Side-chain replacements in an antibody Fv directed at a bacterial cupin domain protein

The target, a bacterial cupin domain protein, has the sequence: MNTNVLKDIPYADDKMGKRKVVDTDDILIMQIALKPGQAVPDHNANSNVHLLIIEGTITANLDGTENTLEKGSLTPVAYKTPMQIKNKTDTPATFLVLKTPNPAKMS

The starting Fv has the sequence: VH: EVQLVQSGAEVKKPGSSVKVSCKASGGTFSLMTISWVRQAPGQGLEWMGVIIVFLDYPDYAQKFQGRVTITADESTSTAYMELSSLRSEDTAVYYCARVERHRGNVWIDYWGQGTLVTVSS VL: NFMLTQPHSVSESPGKTVTISCTRSSGSITSRSVQWYQQRPGSAPTTVIYRNNNRPSGVPDRFSGSIDSSSNSASLTISGLKTEDEADYYCQSNVYGTNALVFGGGTKLTVL

Folding the sequences together gives this model.
């Protein structure tokens, strides 16, 4: 399936938006869409993760270290790292979460 | 305020399975993390596992790995815990609980009312 | 993994102060926060302390939590003890990097 991650971005009013872009044994790619002030629920990375910022700016606290991630940044997040991710800006933001391998295969 | 309402008490034979439901209200279910904790008669609390709903990926205590299945249904705002190959020592009250997280710290802020599962021949 | 050890029981008179300890077997007590749950007979637990010393709305300020790194323990302190405080109390922490919750064995508080 061919997905244009810049089109029909799944922003939602009452919660973070998300869509599944790729779902194979070797990789899970999710797209997350955050309106201003929205956040991803606090969790630990359930695989080895890379965050790729497509549009906007995201604040990511990774195991206590706060990072401001701008458009185009690609940030590794190791398995089990506690993550807090929020859009603290006045503009919408969207990013890809690349998980290798698929979390379903991490046991 | 979040409320967690569980299914009713069950009596089961050894070797069978039980599936307990936990319906959530008063919040956004897709953003919840639901843990399952059991308590045998006169005993303490024992963590069984968890589901982070938006990840649709459960995590289990090693003691229960292979016997427990935790799932969530976003359309009904309901989490489920299924325990298979039941034995008499599985007689317990089973709680679902909403978990909060902050910087890798994890605690329970809302408890379900509990479901008594009795395993007897 | 680690264990959390609590006394099996404690007792104290109304109006007095009681402290319930929770000792961590390995790793530092400060590694992850400590929570406390109250369970009255026949009821589900309720949260009385989270993140070491925070009270949920509706929990009286006579309930407090503390951490002692030198003894590798946490404590729940209940001042102005009331007969309604008679319950089982559980401490809880979590394993770093996992979703696993660890509970103490529980302490039965008797108010005489």
């Amino acid at each position: 399936m061919n997905t244009n991650v810049l089109k029909d971005i799944p922003y939602a009013d009452d919660k973070m938006g998300k869509r599944k872009v790729v779902d194979t044994d070797d990789i899970l790619i999710m797209q997350i869409a955050l309106k201003p002030g929205q956040a991803v629920p606090d969790h630990n990375a359930n695989s080895n993760v890379h965050l790729l910022i497509i549009e906007g700016t995201i604040t990511a606290n990774l195991d206590g270290t706060e990072n401001t991630l701008e458009k185009g940044s690609l940030t590794p997040v190791a398995y089990k790292t506690p993550m807090q991710i929020k859009n603290k800006t006045d503009t919408p933001a969207t990013f890809l979460v690349l998980k290798t391998p698929n979390p379903a295969k991490m046991s | 305020e979040v409320q967690l309402v569980q299914s009713g008490a069950e009596v089961k034979k050894p070797g069978s399975s039980v599936k307990v439901s936990c319906k959530a209200s008063g919040g956004t279910f897709s953003l919840m993390t639901i843990s399952w904790v059991r308590q045998a008669p006169g005993q303490g609390l024992e963590w069984m596992g968890v589901i982070i709903v938006f990840l649709d990926y459960p995590d289990y205590a090693q003691k229960f790995q292979g016997r427990v299945t935790i799932t969530a249904d976003e359309s009904t705002s309901t989490a489920y815990m299924e325990l298979s190959s039941l034995r008499s020592e599985d007689t317990a009250v089973y709680y679902c609980a909403r978990v909060e997280r902050h910087r890798g710290n994890v605690w329970i802020d809302y408890w379900g009312q509990g479901t008594l599962v009795t395993v007897s021949s | 993994n680690f264990m959390l050890t609590q006394p099996h029981s404690v007792s104290e008179s109304p109006g007095k102060t009681v402290t319930i300890s929770c000792t961590r077997s390995s790793g530092s007590i400060t590694s992850r926060s400590v929570q406390w749950y109250q369970q009255r007979p026949g009821s589900a637990p309720t949260t009385v302390i989270y993140r070491n010393n925070n009270r949920p709305s509706g929990v009286p300020d006579r309930f407090s939590g503390s951490i002692d790194s030198s003894s590798n323990s946490a404590s729940l302190t209940i001042s102005g003890l009331k007969t309604e405080d008679e319950a089982d109390y559980y401490c809880q922490s979590n394993v770093y990097g996992t979703n696993a919750l660890v509970f103490g064995g529980g302490t039965k508080l008797t108010v005489l």

The site centres on target residues Val40 to Asn46, flanked by Lys15, Met16, Lys18, Asp63, Lys80, Pro82, Gln84 and Pro103. At the outset, heavy-chain Thr28 and Leu31 in CDR-H1 rest against target Lys15, and Leu31 also meets Pro41. In CDR-H2, Phe54 lies among target Met16, Val40, Pro41 and His43, while Tyr57 meets target Pro103. Arg101 and Arg103 in CDR-H3 engage target Asp42, and light-chain Tyr96 hydrogen-bonds to target Asp63. Numbering is sequential along each chain and follows no antibody scheme. All structures and outcomes here are computed predictions that have not been verified by measurement.

In the first step, heavy-chain R101N is predicted to boost binding greatly. The arginine lies against target Asp42 and His43 and hydrogen-bonds to Asn44 and the Asp42 backbone, whereas the asparagine keeps only the packing against Asp42. Lost contacts do not explain a gain, but a long, charged side chain may be costly to accommodate here. This variant becomes the best design so far.

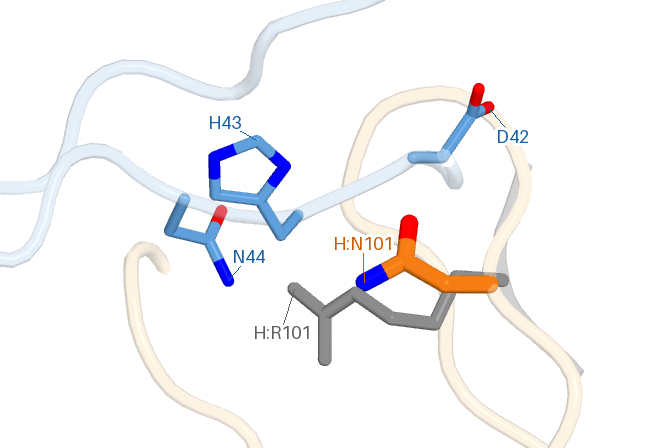
Heavy-chain R101N is shown with the old side chain in gray, the new one in orange, and target Asp42, His43 and Asn44 in blue. These views use one predicted model apiece and draw its polar contacts as dashes; the text counts only contacts that most of the models share.

The second step combines heavy-chain F54Y with light-chain R32L and scores below the best design so far. Tyr54 adds hydrogen bonds to target His43 and the backbone of Pro41 and Asp42, but loses contact with Val40, and heavy-chain Arg103 loses its backbone bond to target Asp42. In CDR-L1, Arg32 only grazes target Asp63 and Pro82, and the leucine makes no consistent contact. The added hydrogen bonds apparently fail to offset the other changes, and neither replacement is kept.

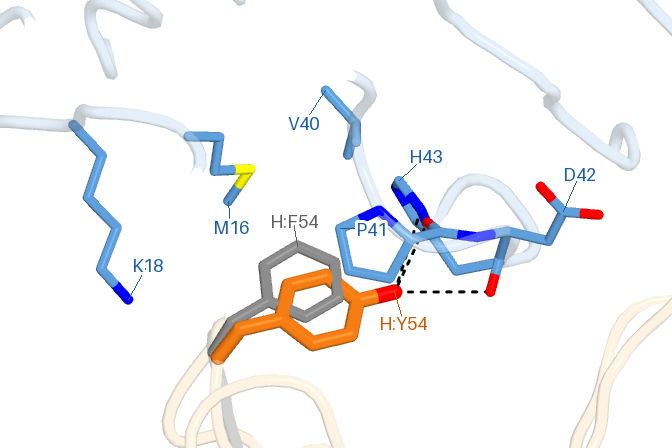
Heavy-chain F54Y is shown among target Met16, Val40, Pro41, Asp42 and His43.

In the third step, heavy-chain Y57Q with light-chain T98S is predicted to be neutral. Tyr57 rests on target Asn46 and Pro103, and glutamine exchanges this packing for a hydrogen bond to Asn46. In CDR-L3, Thr98 brushes target Asn44 and Lys80, and serine only Asn44, while neighbouring light-chain Gly97 gains a backbone hydrogen bond to Asn44. Gains and losses may cancel, and the pair is not carried forward.

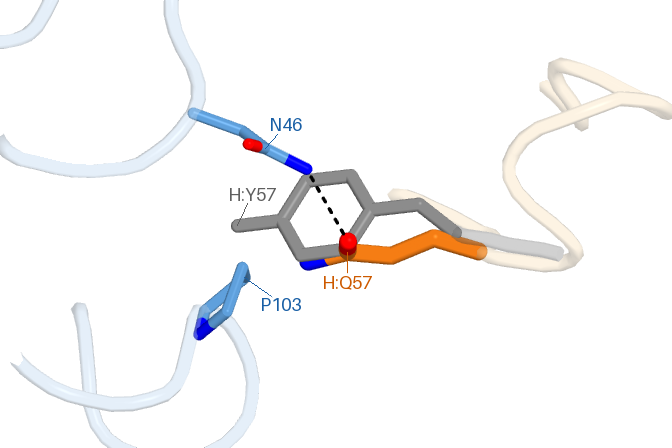
Heavy-chain Y57Q is shown beside target Asn46 and Pro103.

The fourth step, heavy-chain V53L, is predicted to be beneficial. Valine at this CDR-H2 position has no sustained contact with the target, and leucine only just reaches target Lys18. So marginal a contact explains little, although the larger side chain might help to support the loop bearing Phe54. Leu53 joins Asn101 in the best design so far.

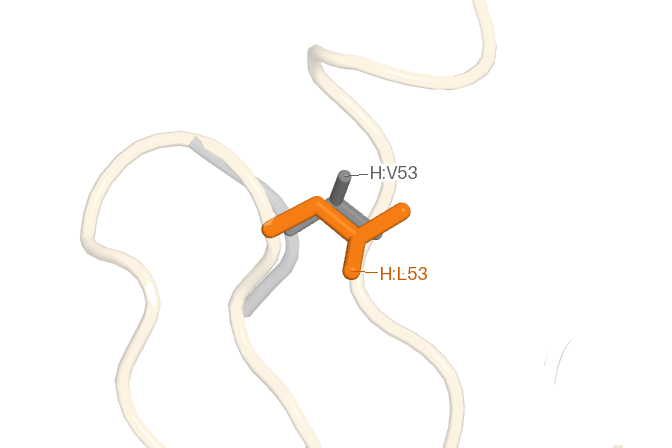
Heavy-chain V53L is shown with no target residue close enough to be drawn.

With heavy-chain F54Y and Y57K in the fifth step, predicted binding is weaker. Tyr54 retains the phenylalanine's contacts with target Met16, Lys18, Pro41 and His43 and adds a hydrogen bond to the Asp42 backbone. Lys57 keeps target Pro103 but trades Asn46 for Ala104. Both variants containing Tyr54 thus fall short, perhaps because burying a hydroxyl costs more than its bonds return, though neither isolates the replacement. The pair is discarded.

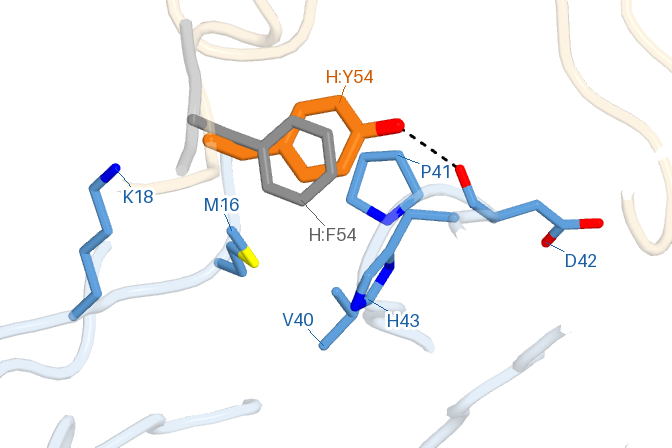
Heavy-chain F54Y is shown with target Met16, Lys18, Pro41, Asp42 and His43.

The sixth step, heavy-chain L55S, is predicted to diminish binding sharply. Leu55 in CDR-H2 lies against target His43, which heavy-chain Phe54 also contacts. Serine gives this up and merely skims target Lys18 and Asn46. Heavy-chain Tyr57 also changes partners, leaving target Asn46 to contact Ala104 and hydrogen-bond to Asn102. The leucine probably both covers the histidine ring and helps to seat the loop, and it is retained.

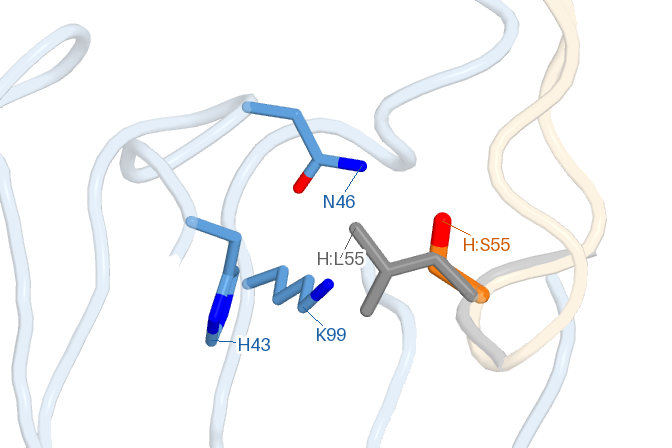
Heavy-chain L55S is shown near target His43, Asn46 and Lys99.

Heavy-chain L31D, the seventh step, scores far below the best design so far. Leucine contacts both target Lys15 and Pro41, whereas aspartate keeps only Pro41. An acid might seem a natural partner for lysine, but no such pairing appears. Lysine also offers a long hydrocarbon stem, and this, together with the proline ring, plausibly suits a nonpolar neighbour. Leu31 stays.

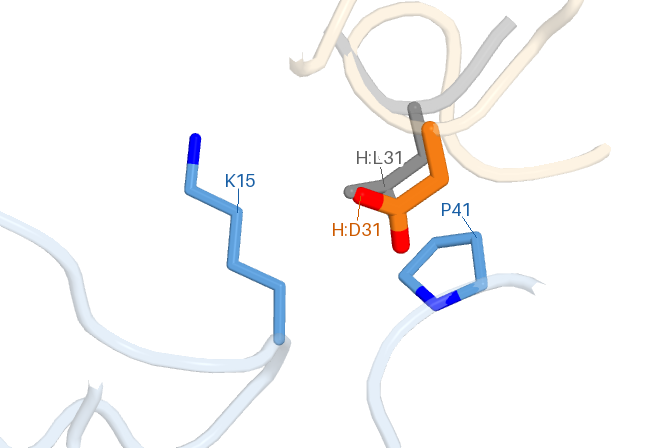
Heavy-chain L31D is shown with target Lys15 and Pro41.

In the eighth step, heavy-chain N101K is predicted to be strongly deleterious. Lysine rests against target Asp42 as asparagine does, but heavy-chain Arg103 loses its hydrogen bond to target Gln84. Taken with the earlier arginine result, this suggests that long basic side chains fit poorly at position 101 despite the nearby acid. Asn101 is kept.

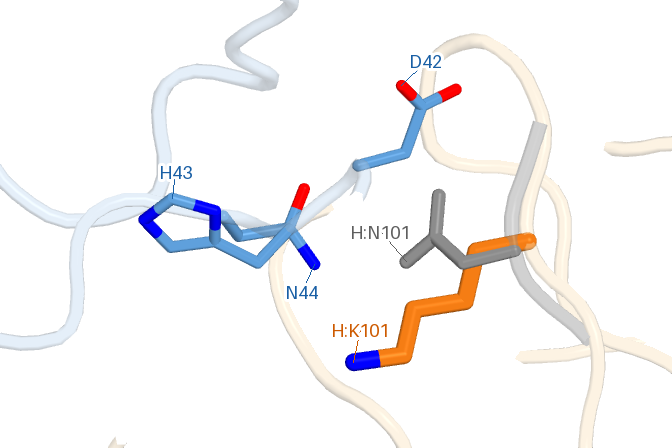
Heavy-chain N101K is shown beside target Asp42, His43 and Asn44.

The ninth step pairs heavy-chain L31E and L55Q, and the variant is expected to be a weaker binder. Glu31 preserves the packing against target Lys15 and Pro41 and adds a hydrogen bond to the Met16 backbone. Target Lys15 gains a contact with heavy-chain Thr28 but loses its hydrogen bond with heavy-chain Ser30. Gln55 has only glancing contact with target His43 and nearby residues. The loss is milder than with Asp31 or Ser55 alone, possibly because longer polar side chains better imitate leucine. Both leucines remain.

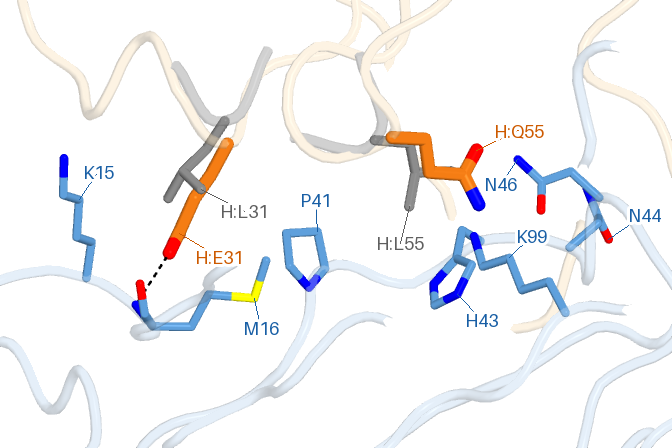
Heavy-chain L31E and L55Q are shown with target Lys15, Met16, Pro41 and His43.

The tenth step, heavy-chain Y57L, leaves predicted binding about the same. Leucine maintains the contact with target Pro103 but not Asn46, while light-chain Tyr96 gains packing against target Asp63. An aliphatic side chain therefore seems an adequate partner for the proline, but the best design so far keeps Tyr57.

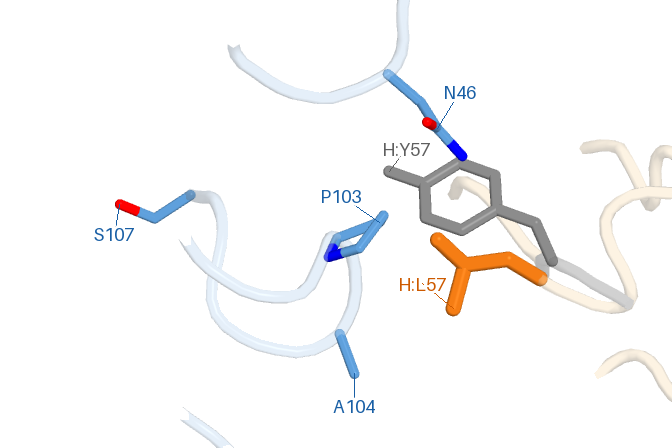
Heavy-chain Y57L is shown near target Asn46, Pro103, Ala104 and Ser107.

In the eleventh step, heavy-chain Y57M with light-chain G97T is predicted to diminish binding greatly. Methionine, like leucine, retains target Pro103 and loses Asn46. Gly97 in CDR-L3 makes only faint contact with target Asn44 and Lys80, whereas threonine presses against Lys80. Since the similar change at position 57 is tolerated, suspicion falls on the loss of glycine's small size and backbone freedom, although the two effects are not separated. Neither replacement is adopted.

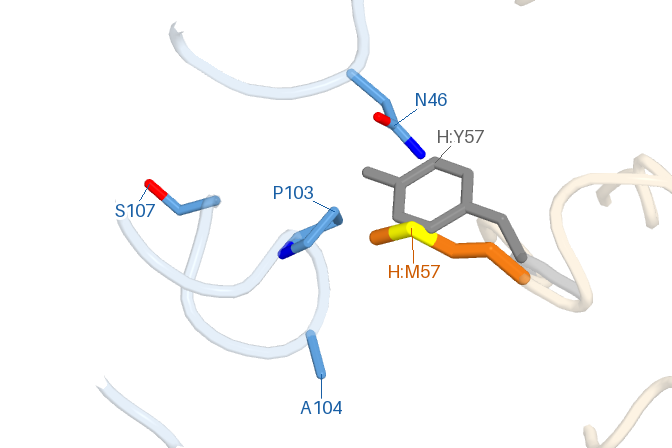
Heavy-chain Y57M is shown with target Asn46, Pro103, Ala104 and Ser107.

With heavy-chain F54L and L55N in the twelfth step, predicted binding is much weaker. Leu54 still meets target Met16 and His43 and keeps the backbone bond to Lys18, but it loses Pro41, and Asn55 scarcely reaches target His43. Heavy-chain Tyr57 exchanges target Asn46 for Ala104. New packing by heavy-chain Leu31 on target Met16 and by light-chain Tyr96 on target Asp63 does not compensate. Thinner nonpolar coverage of Pro41 and His43 is a likely cause, and the pair is set aside.

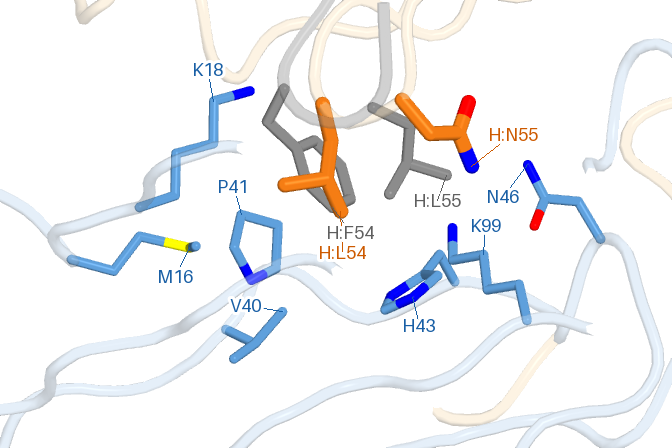
Heavy-chain F54L and L55N are shown among target Met16, Lys18, Pro41, His43 and Asn46.

The thirteenth step, light-chain Y96V, is predicted to be deleterious. This CDR-L3 tyrosine hydrogen-bonds to target Asp63 and lies against Pro82. Valine, short and lacking a hydroxyl, does neither and only brushes target Lys80. That loss appears to outweigh the contacts that heavy-chain Thr28 and Leu31 gain with target Lys15 and Met16, respectively. Tyr96 is retained.

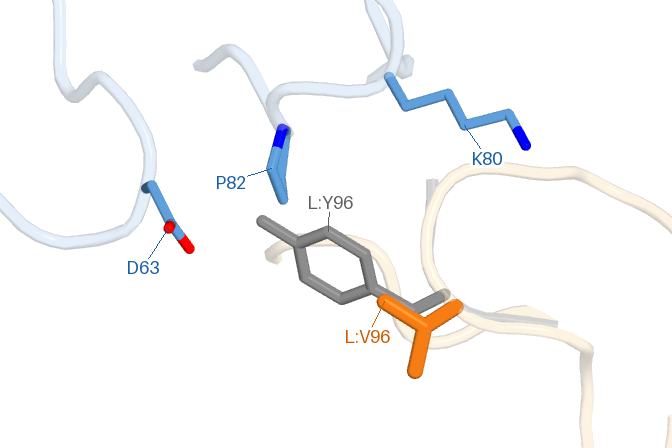
Light-chain Y96V is shown beside target Asp63, Lys80 and Pro82.

Heavy-chain F54K with H102R, the fourteenth step, scores far below the best design so far. Beforehand, Phe54 sits against target Met16, Pro41 and His43, while His102 in CDR-H3 grazes target Asp42 and Gln84. The variant cannot be placed reliably on the target, so its contacts are unknown. A charge in the phenylalanine's largely nonpolar setting is a plausible but unproven cause. Both replacements are dropped.

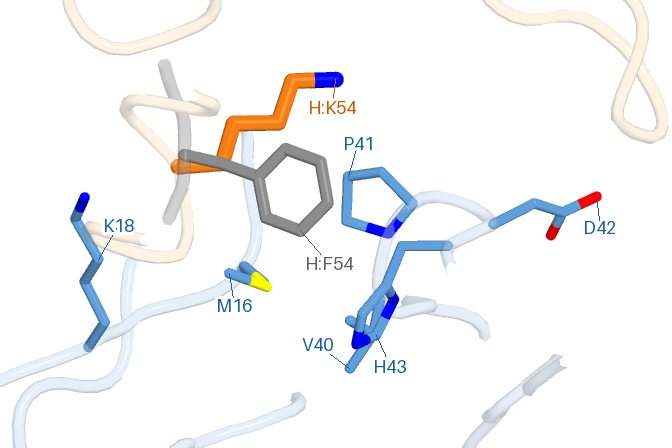
Heavy-chain F54K is shown with target Met16, Val40, Pro41 and His43.

The fifteenth step introduces heavy-chain N101S and G104R, and the variant is expected to be a much weaker binder. In the parent, Asn101 contacts target Asp42, and Gly104, also in CDR-H3, lightly touches target Asn44 and Pro82. Again the modelled complex is too uncertain to yield new contacts. Arginine may lack room where glycine sits, but the serine could also contribute. Neither is kept.

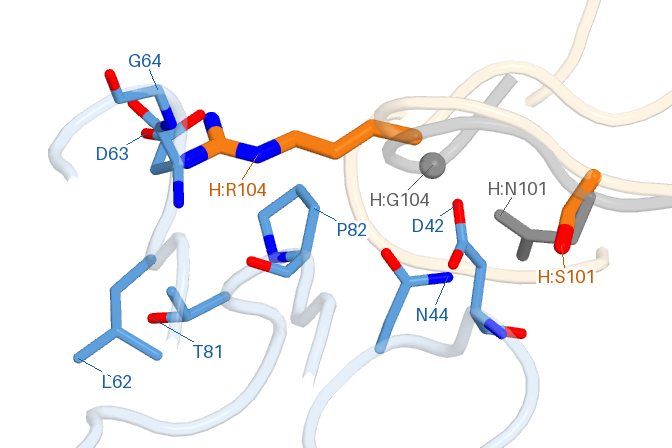
Heavy-chain G104R and N101S are laid onto the earlier design's pose, near target Asp42, Asn44, Asp63 and Pro82.

In the sixteenth step, heavy-chain Y57F with light-chain T98S scores above the best design so far. Phenylalanine preserves the ring's packing against target Asn46 and Pro103 without the hydroxyl. Ser98 keeps a faint contact with target Asn44 but not Lys80, and light-chain Tyr96 gains packing against target Asp63. The neutral result of T98S with Y57Q hints that the ring matters, but neither replacement is tested alone, so the gain belongs to the pair. Both are carried forward.

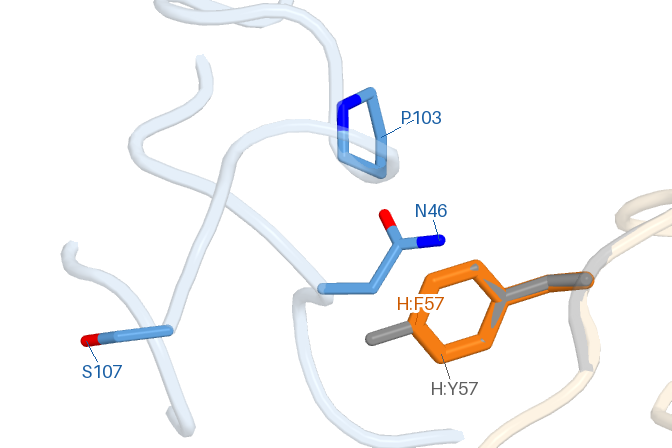
Heavy-chain Y57F is shown beside target Asn46, Pro103 and Ser107.

The best design overall carries heavy-chain V53L, Y57F and R101N with light-chain T98S. Its interface is modelled with confidence, and its predicted binding is far stronger than that of the starting Fv.

Its sequence is: VH: EVQLVQSGAEVKKPGSSVKVSCKASGGTFSLMTISWVRQAPGQGLEWMGVIILFLDFPDYAQKFQGRVTITADESTSTAYMELSSLRSEDTAVYYCARVENHRGNVWIDYWGQGTLVTVSS VL: NFMLTQPHSVSESPGKTVTISCTRSSGSITSRSVQWYQQRPGSAPTTVIYRNNNRPSGVPDRFSGSIDSSSNSASLTISGLKTEDEADYYCQSNVYGSNALVFGGGTKLTVL

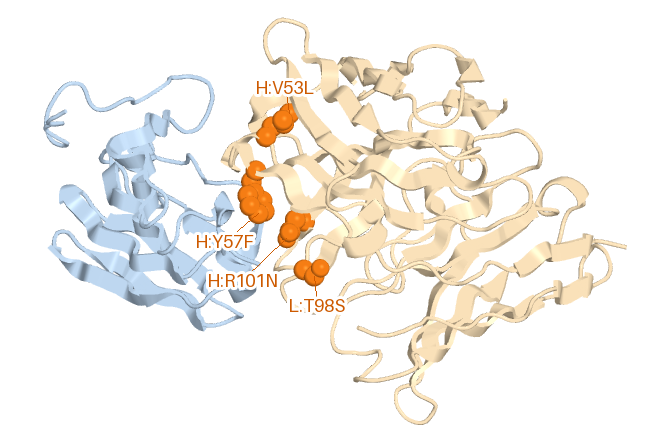
The whole complex is shown with the target in pale blue, the binder in pale orange and the side chains that differ from the start as orange spheres.

Against this target, the predictions favor a nonpolar core: heavy-chain Phe54 against target Met16, Val40, Pro41 and His43, heavy-chain Leu55 over target His43, and heavy-chain Leu31 against target Lys15 and Pro41. Leucine is preferred to valine at heavy-chain position 53. Heavy-chain position 57, facing target Asn46 and Pro103, is more permissive, with phenylalanine in the highest-ranked combination. On the polar side, the favored design places a compact, neutral asparagine at heavy-chain position 101 beside target Asp42, and a tyrosine at light-chain position 96 spanning target Asp63 and Pro82. Heavy-chain Ser30 and Arg103 supply further hydrogen bonds, though neither is varied.

The predictions disfavor long basic residues at heavy-chain position 101 and short polar or acidic ones in place of the interface leucines. On the less direct evidence of paired replacements, they also caution against altering heavy-chain Phe54 or enlarging heavy-chain Gly104 and light-chain Gly97. At this site, an extra hydrogen bond or a nominally complementary charge is not expected to make up for a poorer fit.